# Side-chain replacements in a nanobody designed against an ester cyclase

The target was an ester cyclase from the Terrabacteria group, possibly a single domain of it.

Target sequence: MAQQLAAFDPFHLKVEEMIGEGDRVTVRLTMSGVNSGSHPRMPEPTHRSFTVEAIFILTLREGKISEMRAVSDRLGLFLQLGWDWPEVD

Starting nanobody, numbered sequentially along the chain: QVQLQESGGGLVQPGGSLRLSCAASGTILSVLGRGWYRQAPGKERELVASILPFGFINYAESVEGRFTISRDNVKNTLYLQMNSLKPEDTAMYYCRDYVSDSWGQGTQVTVSS

The predicted pose of the binder on its target:
């Protein structure tokens, strides 16, 4: 095999809902995909699939994004992929 | 009605550099995840590089260290800086928006002596 796949391929996003107020838009979405290639946290791919949610808050200025804040289910991601939880320093 | 427009392709000698751009319009959500793919004649379309949510950046092994993906969220534009180009990088390069699952029309990169 001459090529290495990206760590997450296939990869998909699905917008579940959007809520706007003023100059901000909150987006809840689902991220899904497969760990099919190397990643620094897991050099040997686990070939497991994942589905996790994330929420973004986008701030707009003149119709363009000026700020982005987000949270995601990182623990759920690691558990579904079979990756070890990072050790605390 | 997301529209993706690639540009920056061309003919370059081995060892040369090109910078691809992909401008997105019709949505602000394309900033949430985009990637570059390529397809050489007779081959399957393959992922080259992607920027996913939360700062996950992926590269195909064949381009790691030579290509750099980046974005400008204000301009809603994705970039691919391609250095140390090789003949095997010759392909049609496509931009993909993961939210809408849209593709651009592609920009040709040809690396030949």
């Amino acid at each position: 095999m001459a090529q290495q796949l990206a760590a997450f391929d296939p990869f998909h996003l699905k917008v579940e809902e959007m809520i706007g107020e003023g100059d901000r838009v909150t987006v809840r979405l689902t991220m899904s995909g497969v760990n099919s290639g190397s990643h620094p946290r897991m050099p040997e791919p686990t070939h497991r699939s994942f589905t996790v949610e994330a929420i973004f808050i986008l701030t707009l200025r003149e119709g363009k994004i000026s700020e982005m804040r987000a949270v995601s289910d990182r623990l759920g991601l690691f558990l579904q992929l079979g990756w070890d939880w990072p050790e605390v320093d | 009605q997301v529209q993706l427009q690639e540009s920056g392709g061309g003919l370059v000698q081995p060892g040369g550099s090109l910078r691809l751009s992909c401008a997105a319009s019709g949505t602000i959500l394309s900033v949430l995840g985009r990637g570059w793919y390529r397809q050489a004649p007779g081959k399957e379309r393959e992922l080259v590089a992607s920027i996913l949510p939360f700062g996950f950046i992926n590269y195909a092994e064949s381009v790691e260290g030579r290509f750099t993906i980046s974005r400008d969220n204000v301009k809603n534009t994705l970039y691919l800086q391609m250095n140390s180009l090789k003949p095997e990088d010759t392909a049609m390069y496509y931009c993909r928006d993961y939210v809408s699952d849209s593709w651009g029309q592609g920009t040709q990169v040809t690396v030949s002596s």

All structures and binding effects described here came from prediction, and none was measured.

## Step 1: Tyr98Lys

Tyr98, in the binder's CDR3, lay against Phe11 and Leu13 of a target strand. Variant Tyr98Lys behaved in the predictions as a compromised binder and was dropped. Lysine formed a hydrogen bond to the target's Phe11 backbone but gave up the packing, and binder Val99 lost touch with target Leu13. A polar link was apparently a poor exchange for a ring covering nonpolar side chains.

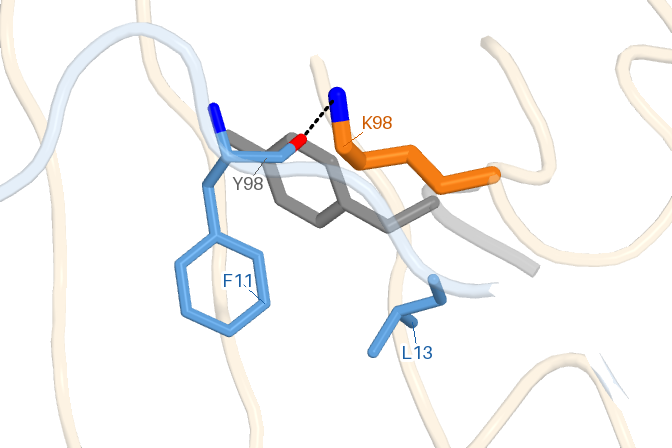
Tyr98Lys beside target Phe11 and Leu13, with the old side chain gray, the new one orange and target residues blue. Each close-up shows one of several predicted models, with close polar atoms joined by dashes; the text counts only contacts that most of the models share.

## Step 2: Pro53Leu

Pro53, in the binder's CDR2, nestled among target Phe11, Leu13, Met31 and Phe56. With leucine there, the binder's modelled hold loosened greatly, and proline was kept. No reliable bound arrangement emerged. Since leucine is also nonpolar, the likely need was for proline's compact shape or its restraint on the loop backbone.

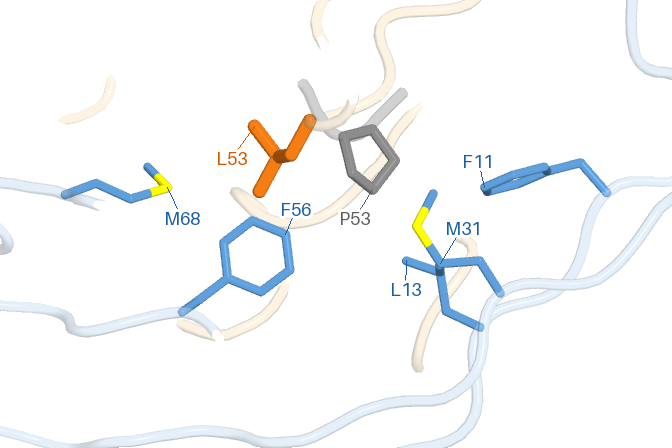
Pro53Leu with target Phe11, Leu13, Met31, Phe56 and Met68.

## Step 3: Val99Phe

Val99, in CDR3, touched target Leu13. What Val99Phe produced was weaker predicted binding, so valine stayed. The phenyl ring met target Val15 instead of Leu13, which suggested that the larger side chain relocated the contact without enlarging it usefully.

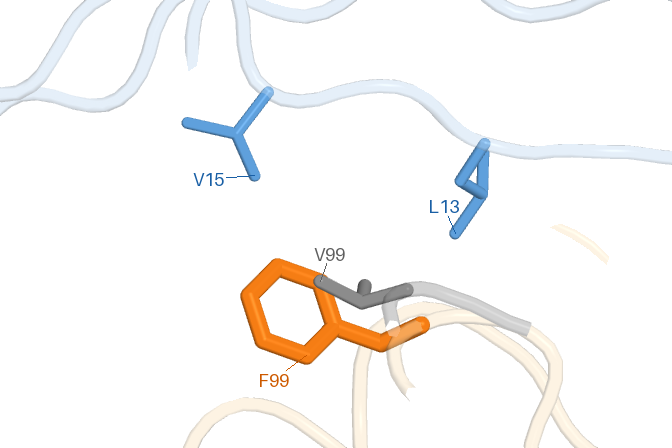
Val99Phe with target Leu13 and Val15.

## Step 4: Asn58Gln

Asn58, in CDR2, rested against Ala6 in the target's N-terminal segment. Asn58Gln made computed binding stronger and entered the working design. Glutamine retained that contact and added hydrogen bonds to the backbone of target Ala7 and Phe8, probably because its extra methylene brought the amide within reach. Elsewhere, binder Phe56 gained contact with target His39, while binder Ile28 and Leu47 parted from target Ile65 and Ala6, respectively.

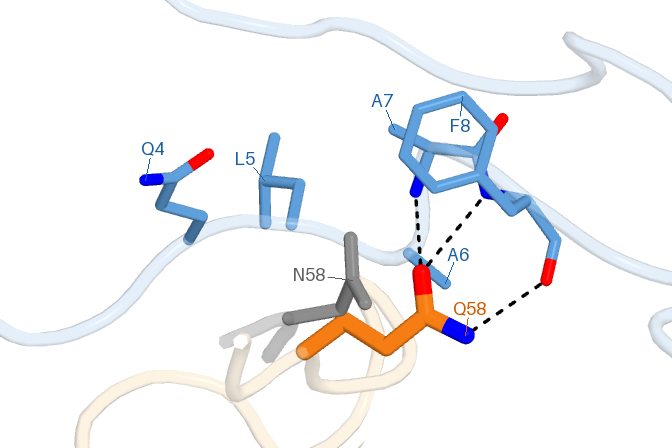
Asn58Gln alongside target residues Gln4 to Phe8.

## Step 5: Leu32Trp

Leu32, in CDR1, sat against target Phe56 and Met68. The binder with Leu32Trp was predicted to underperform the working design and was set aside. Tryptophan kept both partners and also reached target Leu58, but binder Val31 lost its contact with target Ile65. The bulky indole may have pushed the neighboring part of CDR1 away from the surface.

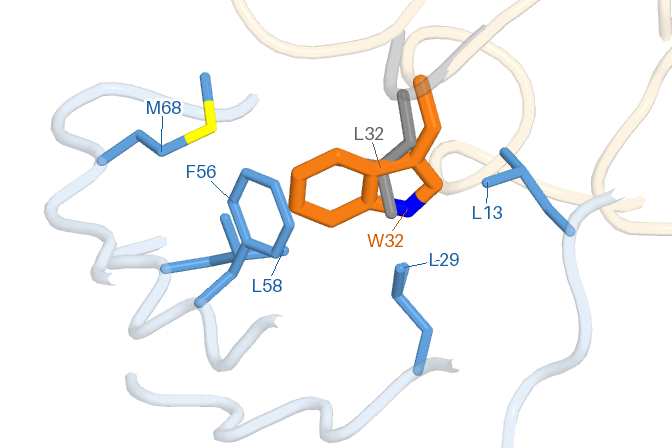
Leu32Trp among target Leu13, Leu29, Phe56, Leu58 and Met68.

## Step 6: Leu32Arg

The same leucine, adjoining target Phe56 and Met68, was next replaced with arginine. This variant behaved as a severely compromised binder in the model, and leucine remained. The nanobody could not be placed on the target with confidence. A long, charged side chain would presumably have to shed water in this nonpolar patch, with little to repay the cost.

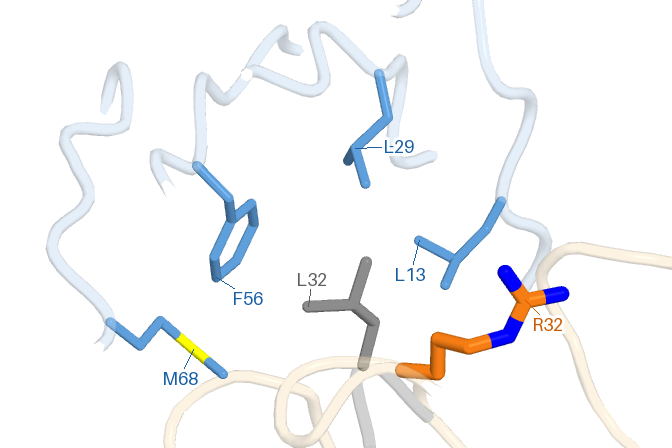
Leu32Arg laid onto the earlier design's pose, with target Leu13, Leu29, Phe56 and Met68.

## Step 7: Phe54Tyr

Phe54, in CDR2, contacted Met31, Ala54, Phe56, Ala70 and Ser72 on the target's strands. Once tyrosine was present, the predicted hold loosened, and the replacement was not retained. Tyrosine formed hydrogen bonds to the backbone of target Val71 and Ser72 and to the Ser72 side chain, but left Met31 and Ala54. Satisfying the hydroxyl seemed to draw the ring out of its nonpolar seat, costing more than the new bonds returned.

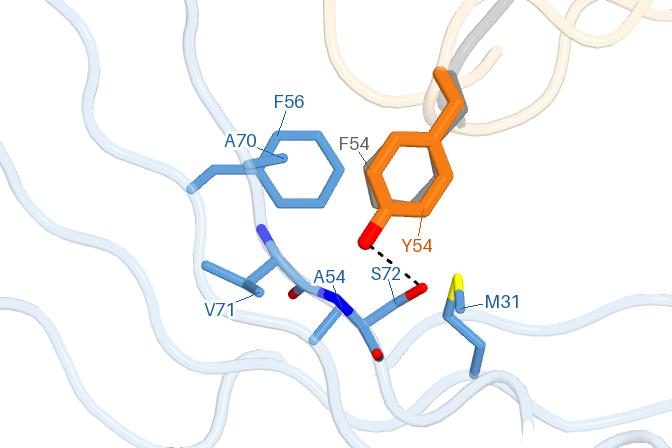
Phe54Tyr with target Met31, Ala54, Phe56, Ala70, Val71 and Ser72.

## Step 8: Tyr59Asn

Tyr59, in CDR2, formed backbone-to-backbone hydrogen bonds with target Gln4 and Ala6. Tyr59Asn left computed binding essentially unaltered, and the working design kept tyrosine. Asparagine preserved those bonds and both touched and hydrogen-bonded to target Gln3, without evident benefit. The position probably acted mainly through its backbone, making the aromatic ring dispensable.

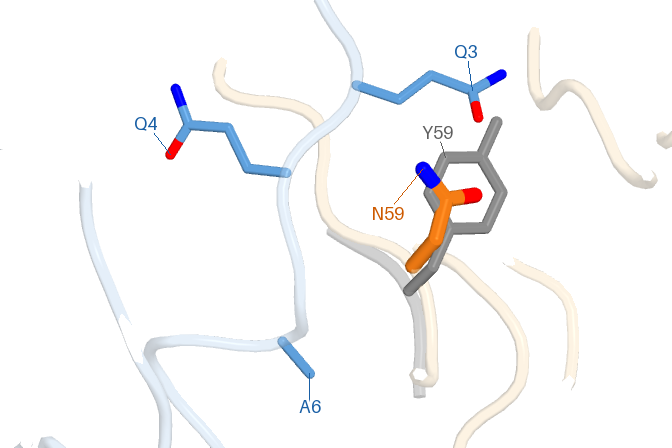
Tyr59Asn with target Gln3, Gln4 and Ala6.

## Step 9: Tyr98Gly

Binder Tyr98, which covered target Phe11 and Leu13, was replaced with glycine. Tyr98Gly made predicted binding far weaker and was discarded. Glycine formed a backbone hydrogen bond with target Leu13, but the nanobody shifted. Binder Ser50 came against target Phe11 as binder Pro53 left it, and the backbone bond between binder Tyr59 and target Gln4 disappeared. As with lysine, a hydrogen bond did not appear to substitute for the ring, and removing the side chain altogether was costlier.

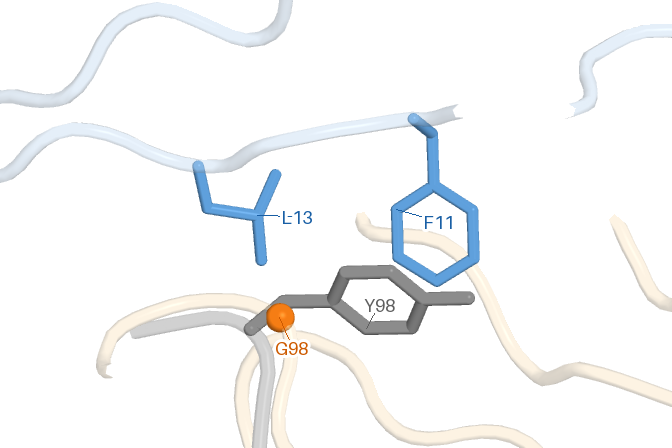
Tyr98Gly with target Phe11 and Leu13.

## Step 10: Pro53Arg

Binder Pro53, surrounded by target Phe11, Leu13, Met31 and Phe56, was replaced with arginine. The resulting binder fell far short of the working design in the predictions, so proline stayed. Its position on the target was left uncertain. Because leucine had fared similarly, charge alone was an unlikely explanation: both replacements added bulk and removed the ring that constrained the loop.

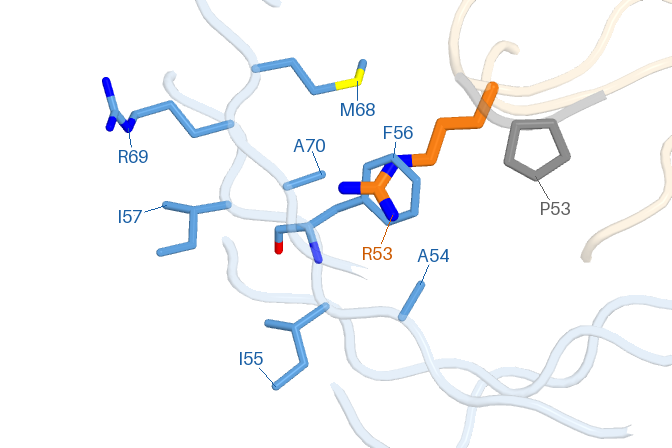
Pro53Arg laid onto the earlier design's pose, with target Ala54 to Ile57 and Met68 to Ala70.

## Step 11: Leu52Pro

Leu52, in CDR2, leaned on the rings of target Phe8 and Phe11. Variant Leu52Pro was modelled as a poorer binder and was not adopted. Proline held on to Phe11 but lost Phe8. It was probably too short to span both rings, and consecutive prolines may also have altered the loop.

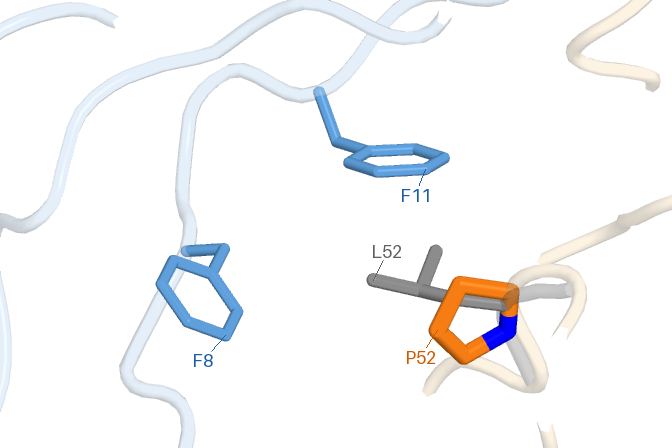
Leu52Pro with target Phe8 and Phe11.

## Step 12: Arg96Pro

Arg96, in CDR3, formed hydrogen bonds to target His12 and the backbone of target Phe11. With proline in its place, the computed hold slackened, and arginine was retained. Proline made no persistent contact with the target. It lacks arginine's reach and hydrogen-bond donors, which plausibly accounted for the loss.

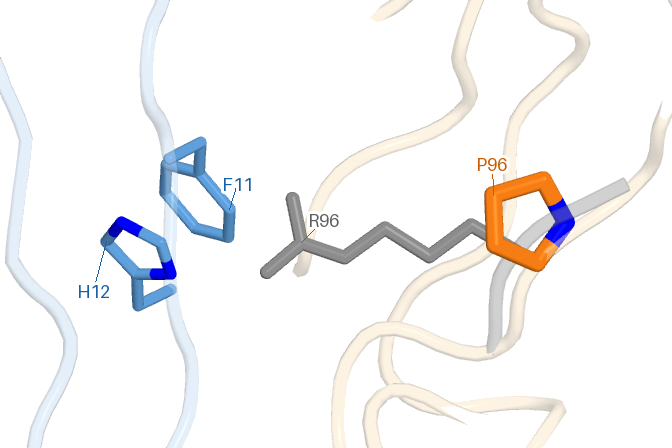
Arg96Pro with target Phe11 and His12.

## Step 13: Leu52Asp

Binder Leu52, bridging target Phe8 and Phe11, was replaced with aspartate. This produced much weaker predicted binding, and leucine stayed. Aspartate only grazed Phe11, and binder Phe56 lost its contacts with target Phe8 and His39. A short carboxylate likely suited these aromatic rings even less than proline, which had at least offered a nonpolar surface.

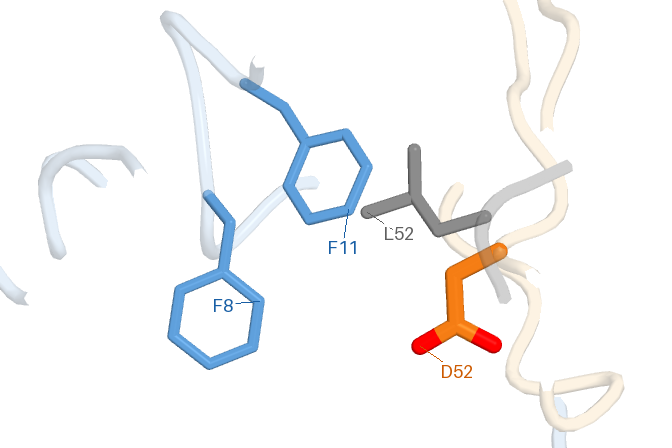
Leu52Asp with target Phe8 and Phe11.

## Step 14: Leu32Tyr

Tyrosine was tried in place of binder Leu32, the neighbor of target Phe56 and Met68. Leu32Tyr made modelled binding far weaker and was abandoned. No dependable complex was obtained. Together with tryptophan and arginine, this pointed to a site that disfavored added bulk, especially with a polar tip, since the larger but mostly nonpolar tryptophan had cost less.

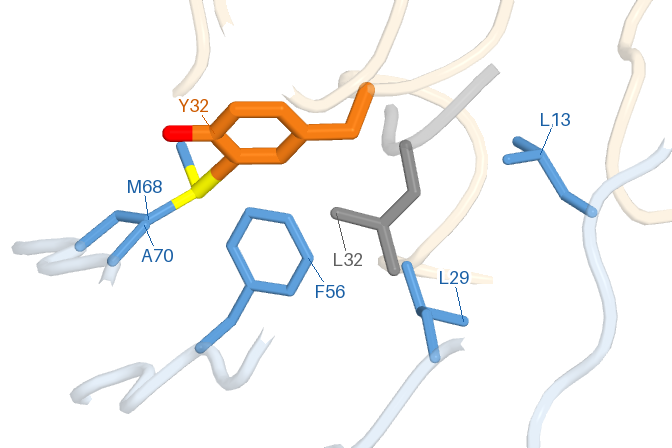
Leu32Tyr among target Leu13, Leu29, Phe56, Met68 and Ala70.

## Step 15: Ile57Val

Ile57, in CDR2, made only marginal contact with target Gln4. The binder with Ile57Val was predicted to outbind the working design, and valine was carried forward alongside Gln58. Valine's own contact was just as faint and did not explain the gain. However, binder Glu64 now touched target Gln3 and hydrogen-bonded to its backbone, and the backbone of binder Gly65 also bonded to Gln3. The smaller side chain may have let the target's N-terminus settle closer.

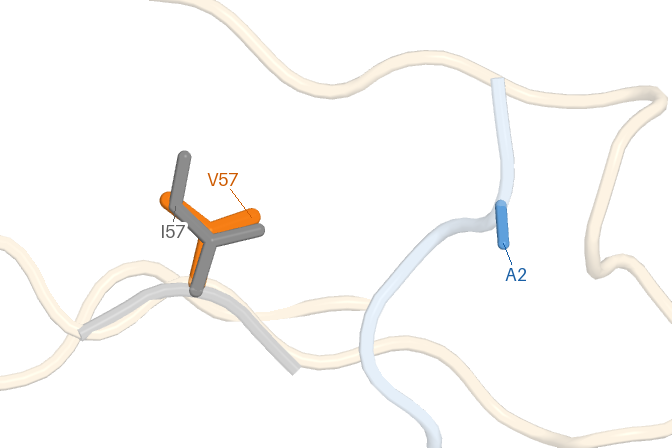
Ile57Val with target Ala2.

## Step 16: Tyr59Ile

In the updated working design, binder Tyr59 touched target Gln3 and kept its backbone bonds with target Gln4 and Ala6. Variant Tyr59Ile behaved as an improved binder in the predictions and became the working design.

Isoleucine made the same contacts, but its surroundings changed. Binder Val57 now lay against target Met1 and Gln3 and formed a backbone bond with target Gln4, while binder Glu64 and Gly65 released Gln3. Beta-branched residues favor an extended backbone, so isoleucine may have promoted strand-like pairing with the target in a way that asparagine had not.

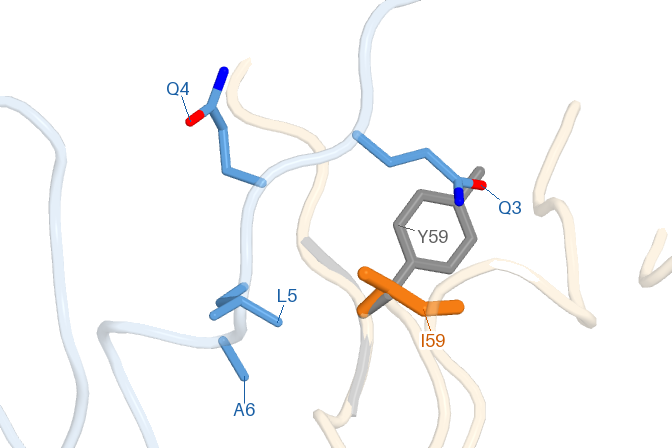
Tyr59Ile alongside target residues Gln3 to Ala6.

## Step 17: Val57Gly

Binder Val57, by now touching target Met1 and Gln3 and backbone-bonded to target Gln4, was replaced with glycine. The predicted hold loosened, so valine remained. Glycine kept no stable target contact, and the nanobody moved. Binder Leu47, Leu52 and Pro53 lost target Asp9, Phe8 and Phe11, respectively, while binder Phe56 gained target Phe11 and Met31. Although trimming isoleucine to valine had helped, glycine probably left too little surface and too much flexibility to sustain the pairing.

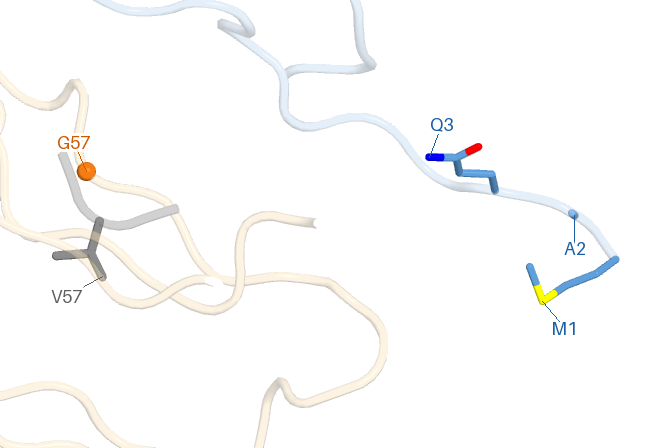
Val57Gly with target Met1, Ala2 and Gln3.

## The design with Ile57Val+Asn58Gln+Tyr59Ile

The best design overall carried Ile57Val+Asn58Gln+Tyr59Ile. It was predicted to bind far better than the starting nanobody, and its interface was modelled with confidence.

Final sequence: QVQLQESGGGLVQPGGSLRLSCAASGTILSVLGRGWYRQAPGKERELVASILPFGFVQIAESVEGRFTISRDNVKNTLYLQMNSLKPEDTAMYYCRDYVSDSWGQGTQVTVSS

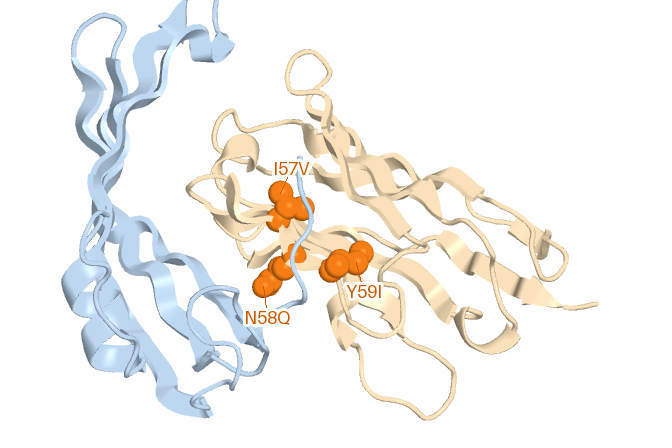
The final complex, with the target pale blue, the binder pale orange and the side chains that differ from the start as orange spheres.

## What the predictions favored against this target

The predictions favored closely fitted nonpolar side chains over the target's strands. Binder Pro53 and Phe54 occupied the patch around target Met31, with the compact proline facing Phe11 and Leu13 and the unsubstituted phenyl ring reaching Ala54, Phe56 and Ala70. Binder position 32 needed a medium aliphatic residue against target Phe56 and Met68, and position 52 needed one long enough to span target Phe8 and Phe11. In CDR3, an aromatic ring at 98 covered target Phe11 and Leu13, arginine at 96 donated hydrogen bonds to target His12 and the Phe11 backbone, and valine was preferred to phenylalanine at 99.

All the predicted gains arose where CDR2 ran beside the target's N-terminal segment. Beta-branched valine at binder position 57 and isoleucine at 59 supported backbone pairing with target Gln4 and Ala6, and glutamine at 58 reached the backbone of target Ala7 and Phe8. In the final model, the binder's framework also met target Gln3 and Leu5.

The predictions disfavored extra bulk at binder positions 32 and 53, charge against the nonpolar surfaces, glycine at 57 or 98, and proline at 52 or 96. New hydrogen bonds accompanied better computed binding where the residue kept its packing, as at 58, but did not compensate for packing lost at 54 or 98.